A glutamate in a surface loop, flanked in sequence by a tyrosine and a phenylalanine, is the landmark of this site on a Nudix hydrolase domain-containing protein from the Parcubacteria group. The binder is a nanobody. All structures and binding effects described here come from computation, and however reasonable they look, none has been measured.

Target sequence: MMKIQRRKANFVPFRRTRGGVEVYLSQRSKIAKQFPDMWSFWGGGIEEGESPEQAMRREVKEELVYEFPLCTFFGIYYDTAPNEKHIFYAEVGDDFENEIEIKEGQGGKFFSRREIAGLLNLVPGDELALNDLFALLEGR

Starting nanobody: QVQLVESGGGLVQAEGSLRLSCLVSGDILSSRAAGWYRQAPGKQREFVARIFSDGDAKYADSVRGRFTISKDNSKKTLYLQMGSLQPEDTAVYYCRLVSRDIYWGQGTQVTVSS

The two are predicted to dock like this:
């Protein structure tokens, strides 16, 4: 029987550019207990008594000092730890990087689908969620 | 279309206080996070404070304990109470609502003399 390490609420800011959809990922701390120095979704553990959405909103505030007016639940995915990831996405504008304050990890970057396909240090398992998310957003 | 109008800036001596106001056209202040930013001459615009839709607030380290962000939804006004002002707080101050399609206002100048 698979034993879930953590239940996480994760979020994916995205933008639409002339070159297509890009997603904003977080590079984990080099001293992180899980997946150090790797790229992954923003977010963290769901606390006792929180819904996934409540946890996601708390993590947006903590990690980016920000608040999405609209944020949409995407689904539940697993990495290789395994962690159970409740993933949300939110469309952001061109000023997003200038409006946030990154408080955790090594920083963030927008990635195209092609750039993610070439990314050697993506958290194992996250490619499944990212592939599905790009398919959804590119079809809209 | 939402418009943002900053006011309340001016010249003040070090250790002084000012209260900035941001009048928001339309009835969206209650449902959106809102914040203050500042830009000193020759520097990039930087975050100062944000108040969230639930009333929680967060501050840049450089102003924590000296500045207080607040809002009055009935007056459609965002506030920044600035205390213990220092010359390094001299900047044009801007308010902003969190939105996909947002406009920056013209800002209000704060000048702190030594």
């Amino acid at each position: 029987m698979m034993k879930i390490q953590r239940r996480k609420a994760n979020f994916v800011p995205f933008r639409r550019t002339r070159g297509g959809v890009e997603v904003y990922l977080s590079q984990r701390s080099k001293i992180a207990k899980q997946f150090p120095d790797m790229w992954s979704f923003w977010g963290g553990g769901i606390e006792e008594g929180e819904s996934p959405e409540q946890a996601m909103r708390r993590e947006v505030k903590e990690e980016l000092v920000y608040e999405f007016p609209l944020c949409t639940f995407f689904g539940i995915y697993y990495d290789t730890a395994p962690n159970e990831k409740h993933i949300f996405y939110a469309e952001v504008g061109d000023d997003f990087e200038n409006e946030i304050e990154i408080k955790e990890g090594q920083g963030g970057k927008f990635f195209s689908r092609r750039e993610i396909a070439g990314l050697l240090n993506l958290v194992p398992g996250d490619e499944l969620a990212l592939n599905d998310l790009f398919a959804l957003l590119e079809g809209r | 279309q939402v418009q943002l109008v900053e006011s309340g800036g001016g010249l003040v001596q070090a250790e002084g206080s000012l209260r900035l106001s941001c009048l928001v056209s339309g009835d969206i202040l209650s449902s959106r996070a809102a914040g203050w930013y500042r830009q000193a001459p020759g520097k990039q615009r930087e975050f100062v404070a944000r108040i969230f839709s639930d009333g929680d607030a967060k501050y840049a380290d450089s102003v924590r304990g000296r500045f207080t962000i607040s809002k009055d939804n009935s007056k459609k006004t965002l506030y920044l109470q600035m205390g213990s002002l220092q010359p390094e707080d001299t900047a044009v101050y801007y308010c902003r609502l969190v939105s996909r399609d947002i406009y920056w206002g013209q800002g209000t100048q704060v000048t702190v003399s030594s």

Numbering runs sequentially along each chain, so it does not follow an antibody scheme. The landmark is the target's Glu67, which shares its loop with Val65, Tyr66 and Pro69. The site also includes the target's Lys61 and an acidic patch with Glu91, Asp95 and Glu99. Every edit is on the nanobody, and each step is compared with the working design, meaning the best one so far.

The first step combines R50L, F52Q, D56Q and R100K. In CDR2, Arg50 hydrogen-bonds to the backbone of the target's Val65 and Glu99, Phe52 lies against its Lys61, Val65, Tyr66 and Glu67, and Asp56 pairs with its Lys61. In CDR3, Arg100 forms a salt bridge with the target's Glu91. The variant comes out far behind in the prediction, with no reliable binding pose. Losing backbone hydrogen bonds and an aromatic contact together could explain that, but the edits cannot be separated.

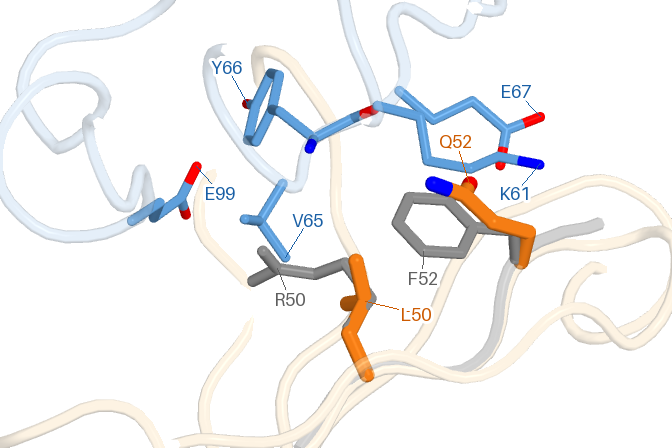
F52Q and R50L beside the target's Lys61, Val65, Tyr66, Glu67 and Glu99, with old side chains in gray, new ones in orange and target residues in blue. Each close-up shows one of several predicted models, with close polar atoms joined by dashes; the text follows the consensus of the predictions, so the two can differ.

Next is A33I, in CDR1, where the alanine rests against the target's Glu67. It scores far below the working design, and no dependable pose emerges. The likely trouble is space, since a branched hydrocarbon would crowd the glutamate while offering its charge nothing.

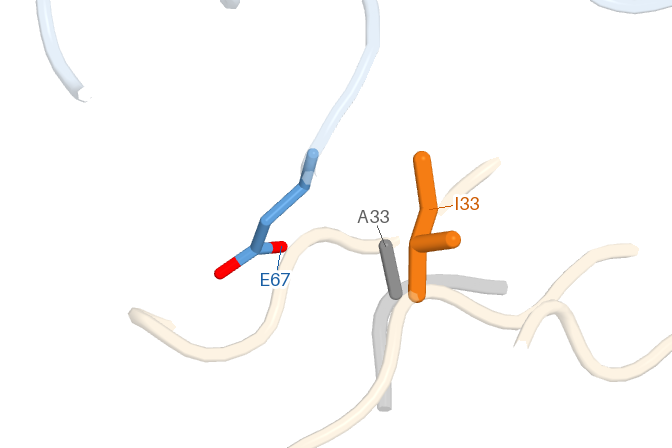
A33I next to the target's Glu67.

R32S, S53N, D56E and K58G come as a set. Arg32 lies on the target's Pro69, Ser53 hydrogen-bonds to its Glu67 through both backbone and side chain, Asp56 pairs with its Lys61, and Lys58 touches its Lys61 and Val65. The calculation strongly disfavors the set and cannot place it with confidence. Two long side chains are cut back while two polar ones change their reach, and any of these could matter.

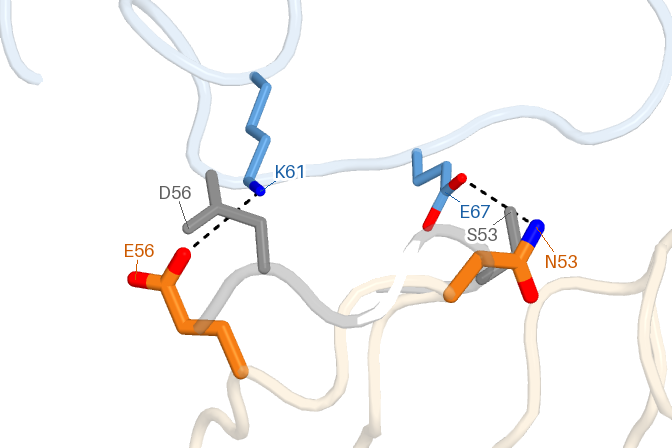
S53N and D56E with the target's Lys61 and Glu67.

The following step makes R32Y, F52L, D56T and R100K. The old residues supply, in order, the contact with the target's Pro69, the packing along its Lys61 and Val65 to Glu67, and the salt bridges to its Lys61 and Glu91. This variant falls far behind in the prediction, and its pose is uncertain. Removing the charge at position 56 may contribute, though nothing here isolates it.

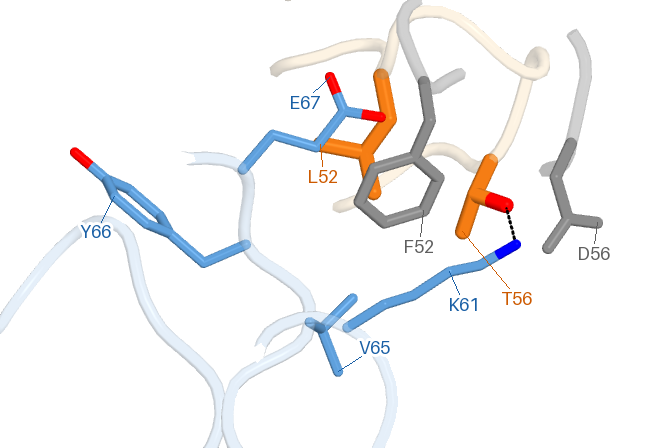
F52L and D56T near the target's Lys61, Val65, Tyr66 and Glu67.

Then F52Y is paired with V98M. Phe52 covers the target's loop around Val65, while Val98 in CDR3 touches its Tyr66 and Pro69. The pair scores far below the working design and yields no trustworthy pose. Either the added hydroxyl or the longer, flexible methionine could be a poor fit.

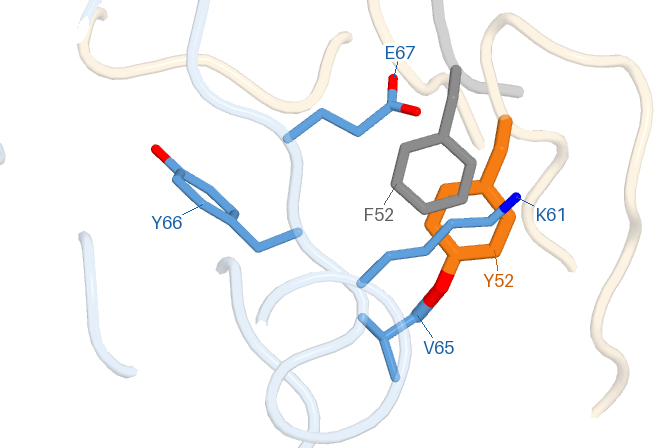
F52Y against the target's Lys61, Val65, Tyr66 and Glu67.

Another step joins F52Y to V98T, replacing the same phenylalanine and the valine beside the target's Tyr66 and Pro69. It is heavily disfavored by the calculation, again without a settled pose. The shared tyrosine is the natural suspect, perhaps for lack of room, but threonine also brings a hydroxyl into a nonpolar contact.

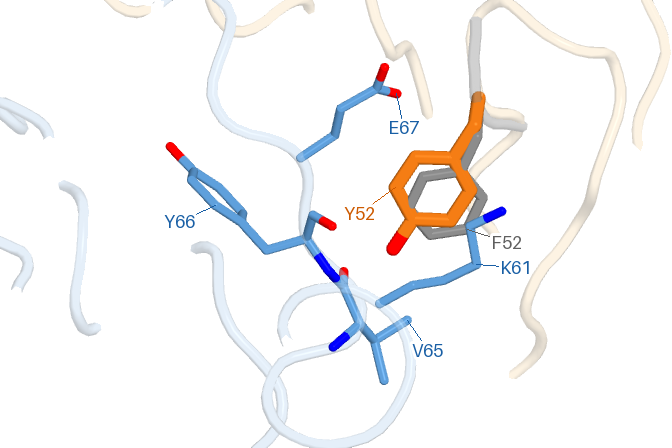
F52Y with the target's Lys61 and its loop residues Val65, Tyr66 and Glu67.

S53T and R100K alter the serine bonded to the target's Glu67 and the arginine paired with its Glu91. The prediction is about level, so the working design stays. Thr53 keeps both kinds of hydrogen bond and adds packing against the glutamate, while Lys100 still touches the target's Glu91 but loses the salt bridge. A gain and a loss may cancel, or neither may matter much.

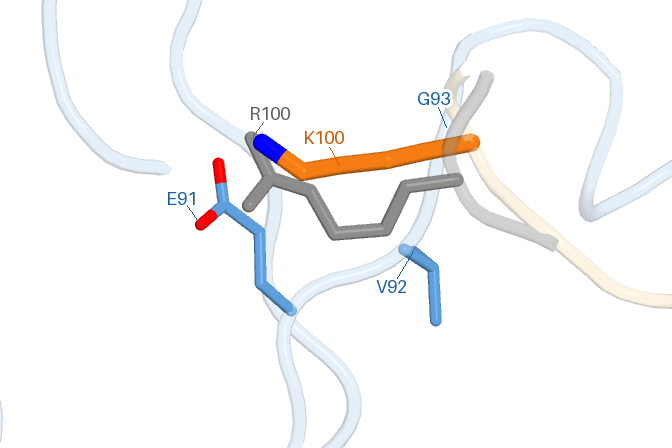
R100K beside the target's Glu91, Val92 and Gly93.

R96K changes a CDR3 arginine that lies against the target's Asp95 and Glu99 and forms salt bridges with both. It comes out far behind in the prediction, with no convincing pose. The charge is unchanged, so in this setting the arginine's reach and broad hydrogen-bonding head probably matter.

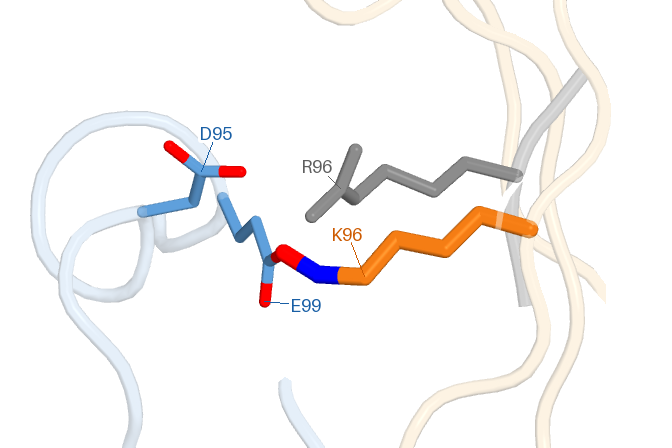
R96K with the target's Asp95 and Glu99.

The next combination is R32Y, F52L, R96K and V98I. Arg32 touches the target's Pro69, Phe52 the stretch around its Val65, Arg96 its Asp95 and Glu99, and Val98 its Tyr66 and Pro69. This scores above the working design and replaces it, carrying all four edits forward.

The nanobody shifts on the target. Tyr32 lies on the target's Pro69, a common pairing of aromatic ring and proline, and Leu52 keeps the phenylalanine's partners. Lys96 bridges to both acids, and Ile98 now touches the target's Tyr66 and Glu99. The backbone of the nanobody's Ala33 gains a hydrogen bond to the target's Glu67, and its framework Tyr37 moves its hydrogen bond from the backbone to the side chain of the target's Glu99. Three of these edits appeared in earlier losing variants, R96K by itself, so their value seems to depend on their company and the shifted pose. V98I is new but cannot be credited alone.

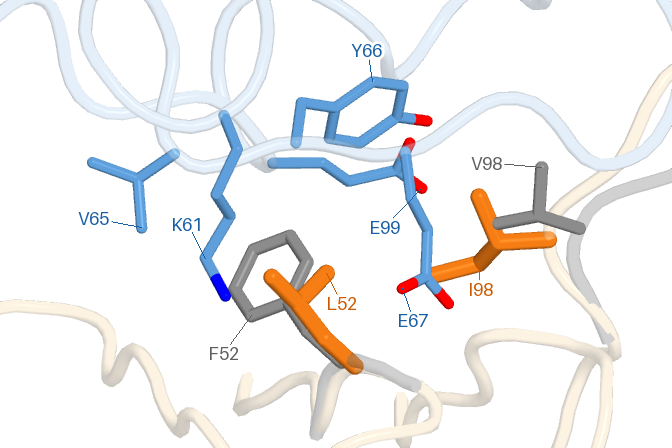
F52L and V98I among the target's Lys61, Val65, Tyr66, Glu67 and Glu99.

R100G and I102R are both in CDR3. By now Arg100 rests on the target's Leu70, without its former salt bridge, and Ile102 has no lasting target contact. The calculation favors the pair, and both join the working design. Neither new residue touches the target consistently, so the contacts do not explain the gain. Glycine might ease the loop's turn, or the relocated positive charge might suit the acidic surface.

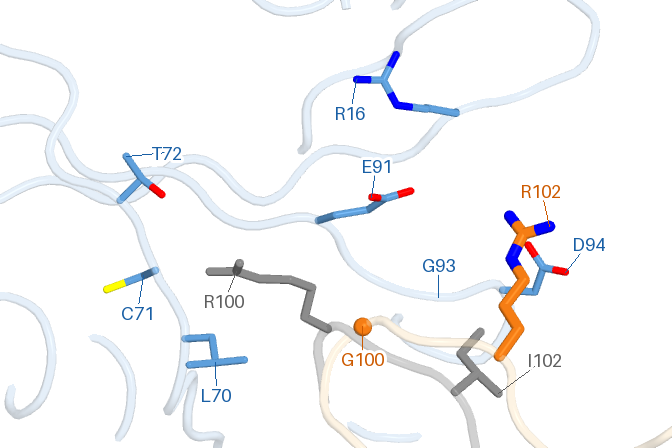
R100G and I102R with the target's Arg16, Leu70, Cys71, Thr72, Glu91, Gly93 and Asp94.

L52F and D56Y follow. Leu52 sits against the target's Lys61 and Val65 to Glu67, and Asp56 is now close to the like charge of its Glu101. The variant scores far below the working design and has no reliable pose. Two added rings may overcrowd CDR2, although phenylalanine did fit in the starting pose.

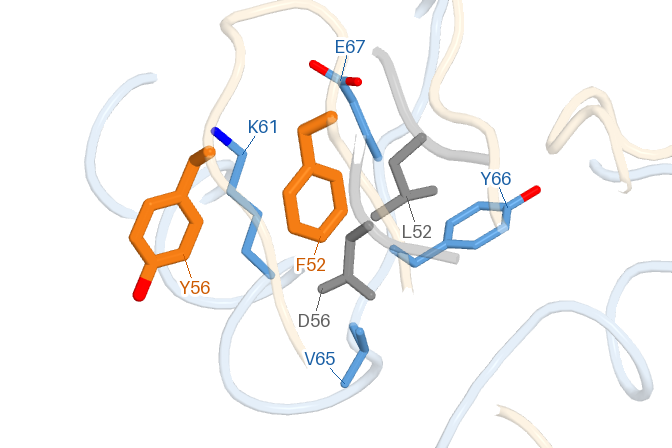
L52F and D56Y near the target's Lys61, Val65, Tyr66 and Glu67.

G100S adds a small side chain where the glycine makes no steady contact. It comes out behind in the prediction. Serine finds no partner either, which hints that the difference lies in the backbone shapes open to glycine.

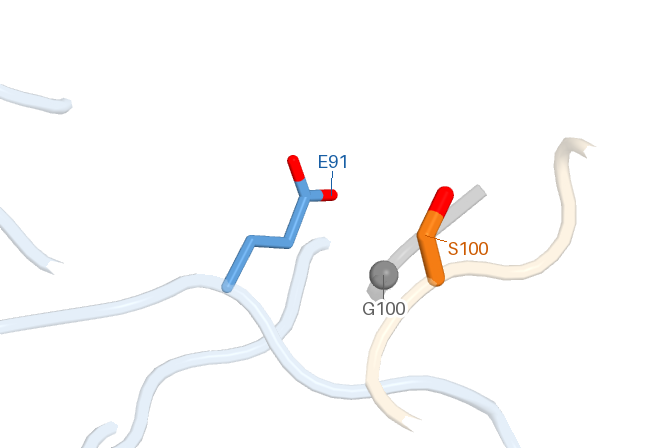
G100S near the target's Glu91.

S53T is now made by itself, at the serine that hydrogen-bonds to the target's Glu67. It comes out ahead in the prediction and enters the working design. Threonine preserves the backbone and side-chain bonds and also packs against the glutamate, which probably accounts for the gain. That is despite the loss of Ala33's backbone bond to the target's Glu67 and of Leu52's contact with its Tyr66. The earlier level result came with R100K and a different background.

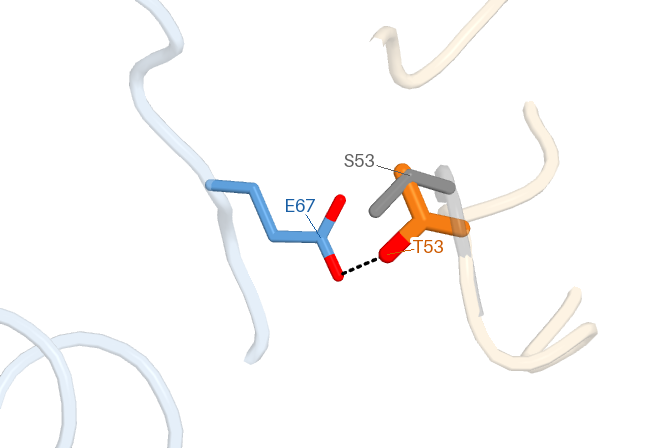
S53T at the target's Glu67.

A33S replaces an alanine that now only grazes the target's Glu67. It scores about even with the working design and is not kept. Serine does form a hydrogen bond to the glutamate, but that may only repay the cost of taking both groups away from water.

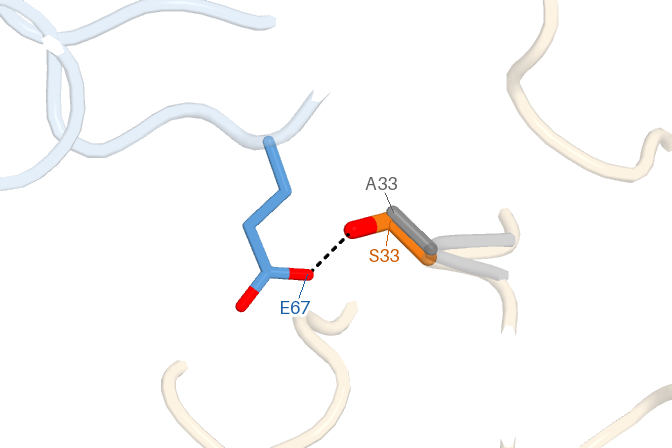
A33S alongside the target's Glu67.

D56T changes an aspartate that just brushes the target's Val65. The calculation disfavors it. Threonine makes the same faint contact, and Leu52 even regains the target's Tyr66, so the contacts offer no clear reason for the drop.

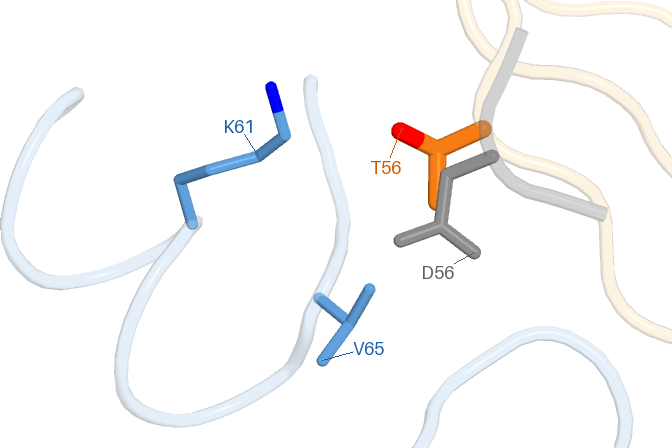
D56T with the target's Lys61 and Val65.

A33H, D56S, I98K and S99L make up the next step. Ala33 and Asp56 lightly touch the target's Glu67 and Val65 respectively, Ile98 lies against its Tyr66 and Glu99, and Ser99 against its Pro69. The variant lands far behind in the prediction, without a dependable pose. Bulk at position 33 and a charge replacing the isoleucine are both plausible causes.

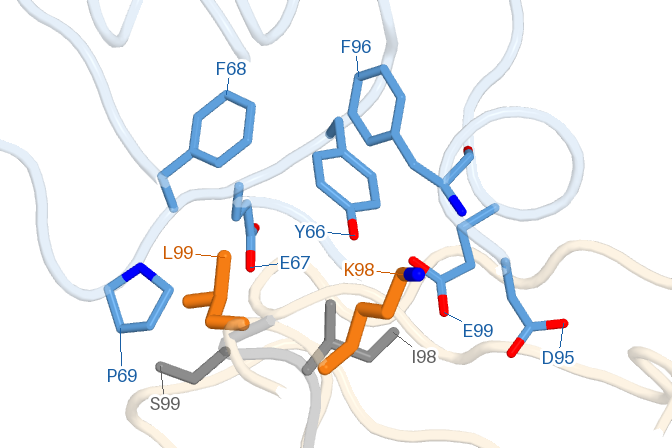
I98K and S99L with the target's Tyr66, Glu67, Phe68, Pro69, Asp95, Phe96 and Glu99.

T53P replaces the threonine that both hydrogen-bonds to and packs against the target's Glu67. It scores far below the working design. Proline keeps the packing, but with neither a backbone NH nor a hydroxyl it loses the hydrogen bonds, the likeliest reason for the fall. Ile98 also loses the target's Tyr66, and new contacts from Leu52 and Lys58 evidently do not compensate.

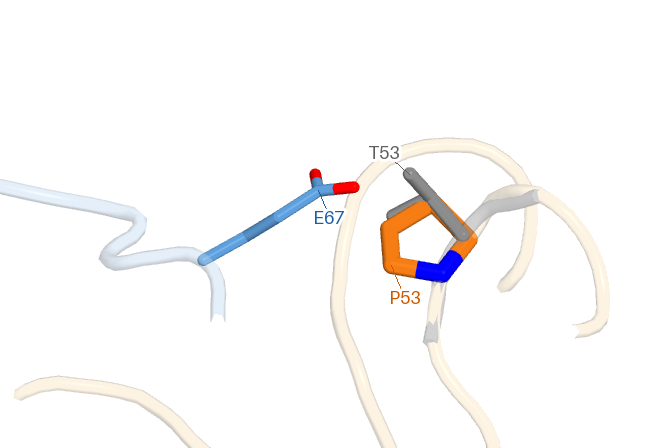
T53P facing the target's Glu67.

The best design overall is the one reached with the lone S53T edit, carrying R32Y, F52L, S53T, R96K, V98I, R100G and I102R. It comes out far ahead of the start in the prediction, and its modelled interface is a confident one.

Final nanobody: QVQLVESGGGLVQAEGSLRLSCLVSGDILSSYAAGWYRQAPGKQREFVARILTDGDAKYADSVRGRFTISKDNSKKTLYLQMGSLQPEDTAVYYCKLISGDRYWGQGTQVTVSS

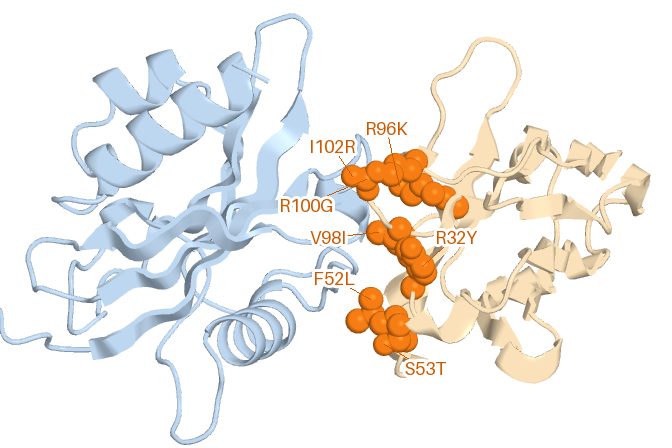
The whole final complex, with the target in pale blue, the nanobody in pale orange and side chains that differ from the start as orange spheres.

So what does this target want? The predictions favor a nanobody that holds the target's Glu67 from position 53 with a backbone NH and a small hydroxyl side chain, preferably threonine. Around it they favor compact packing, selected as a group: Leu52 on the target's Lys61, Val65 and Glu67, Tyr32 on its Pro69, and Ile98 against its Tyr66 and Glu99.

The acidic patch is met by positive charges and hydrogen-bond donors. In the final model Lys96 and Tyr37 engage the target's Glu99, and framework Arg45 pairs with its Asp95. Arg50 and Lys58 bond to target backbone, and Asp54 pairs with the target's Lys61, though none of these three is tested alone. Position 33 is best kept small, position 56 as aspartate and position 100 as glycine.

The predictions argue against proline at 53, bulk at 33 and, less certainly, tyrosine at 52. They also warn against treating arginine and lysine as interchangeable at 96, where lysine is favored only together with the other edits that accompany the shifted pose.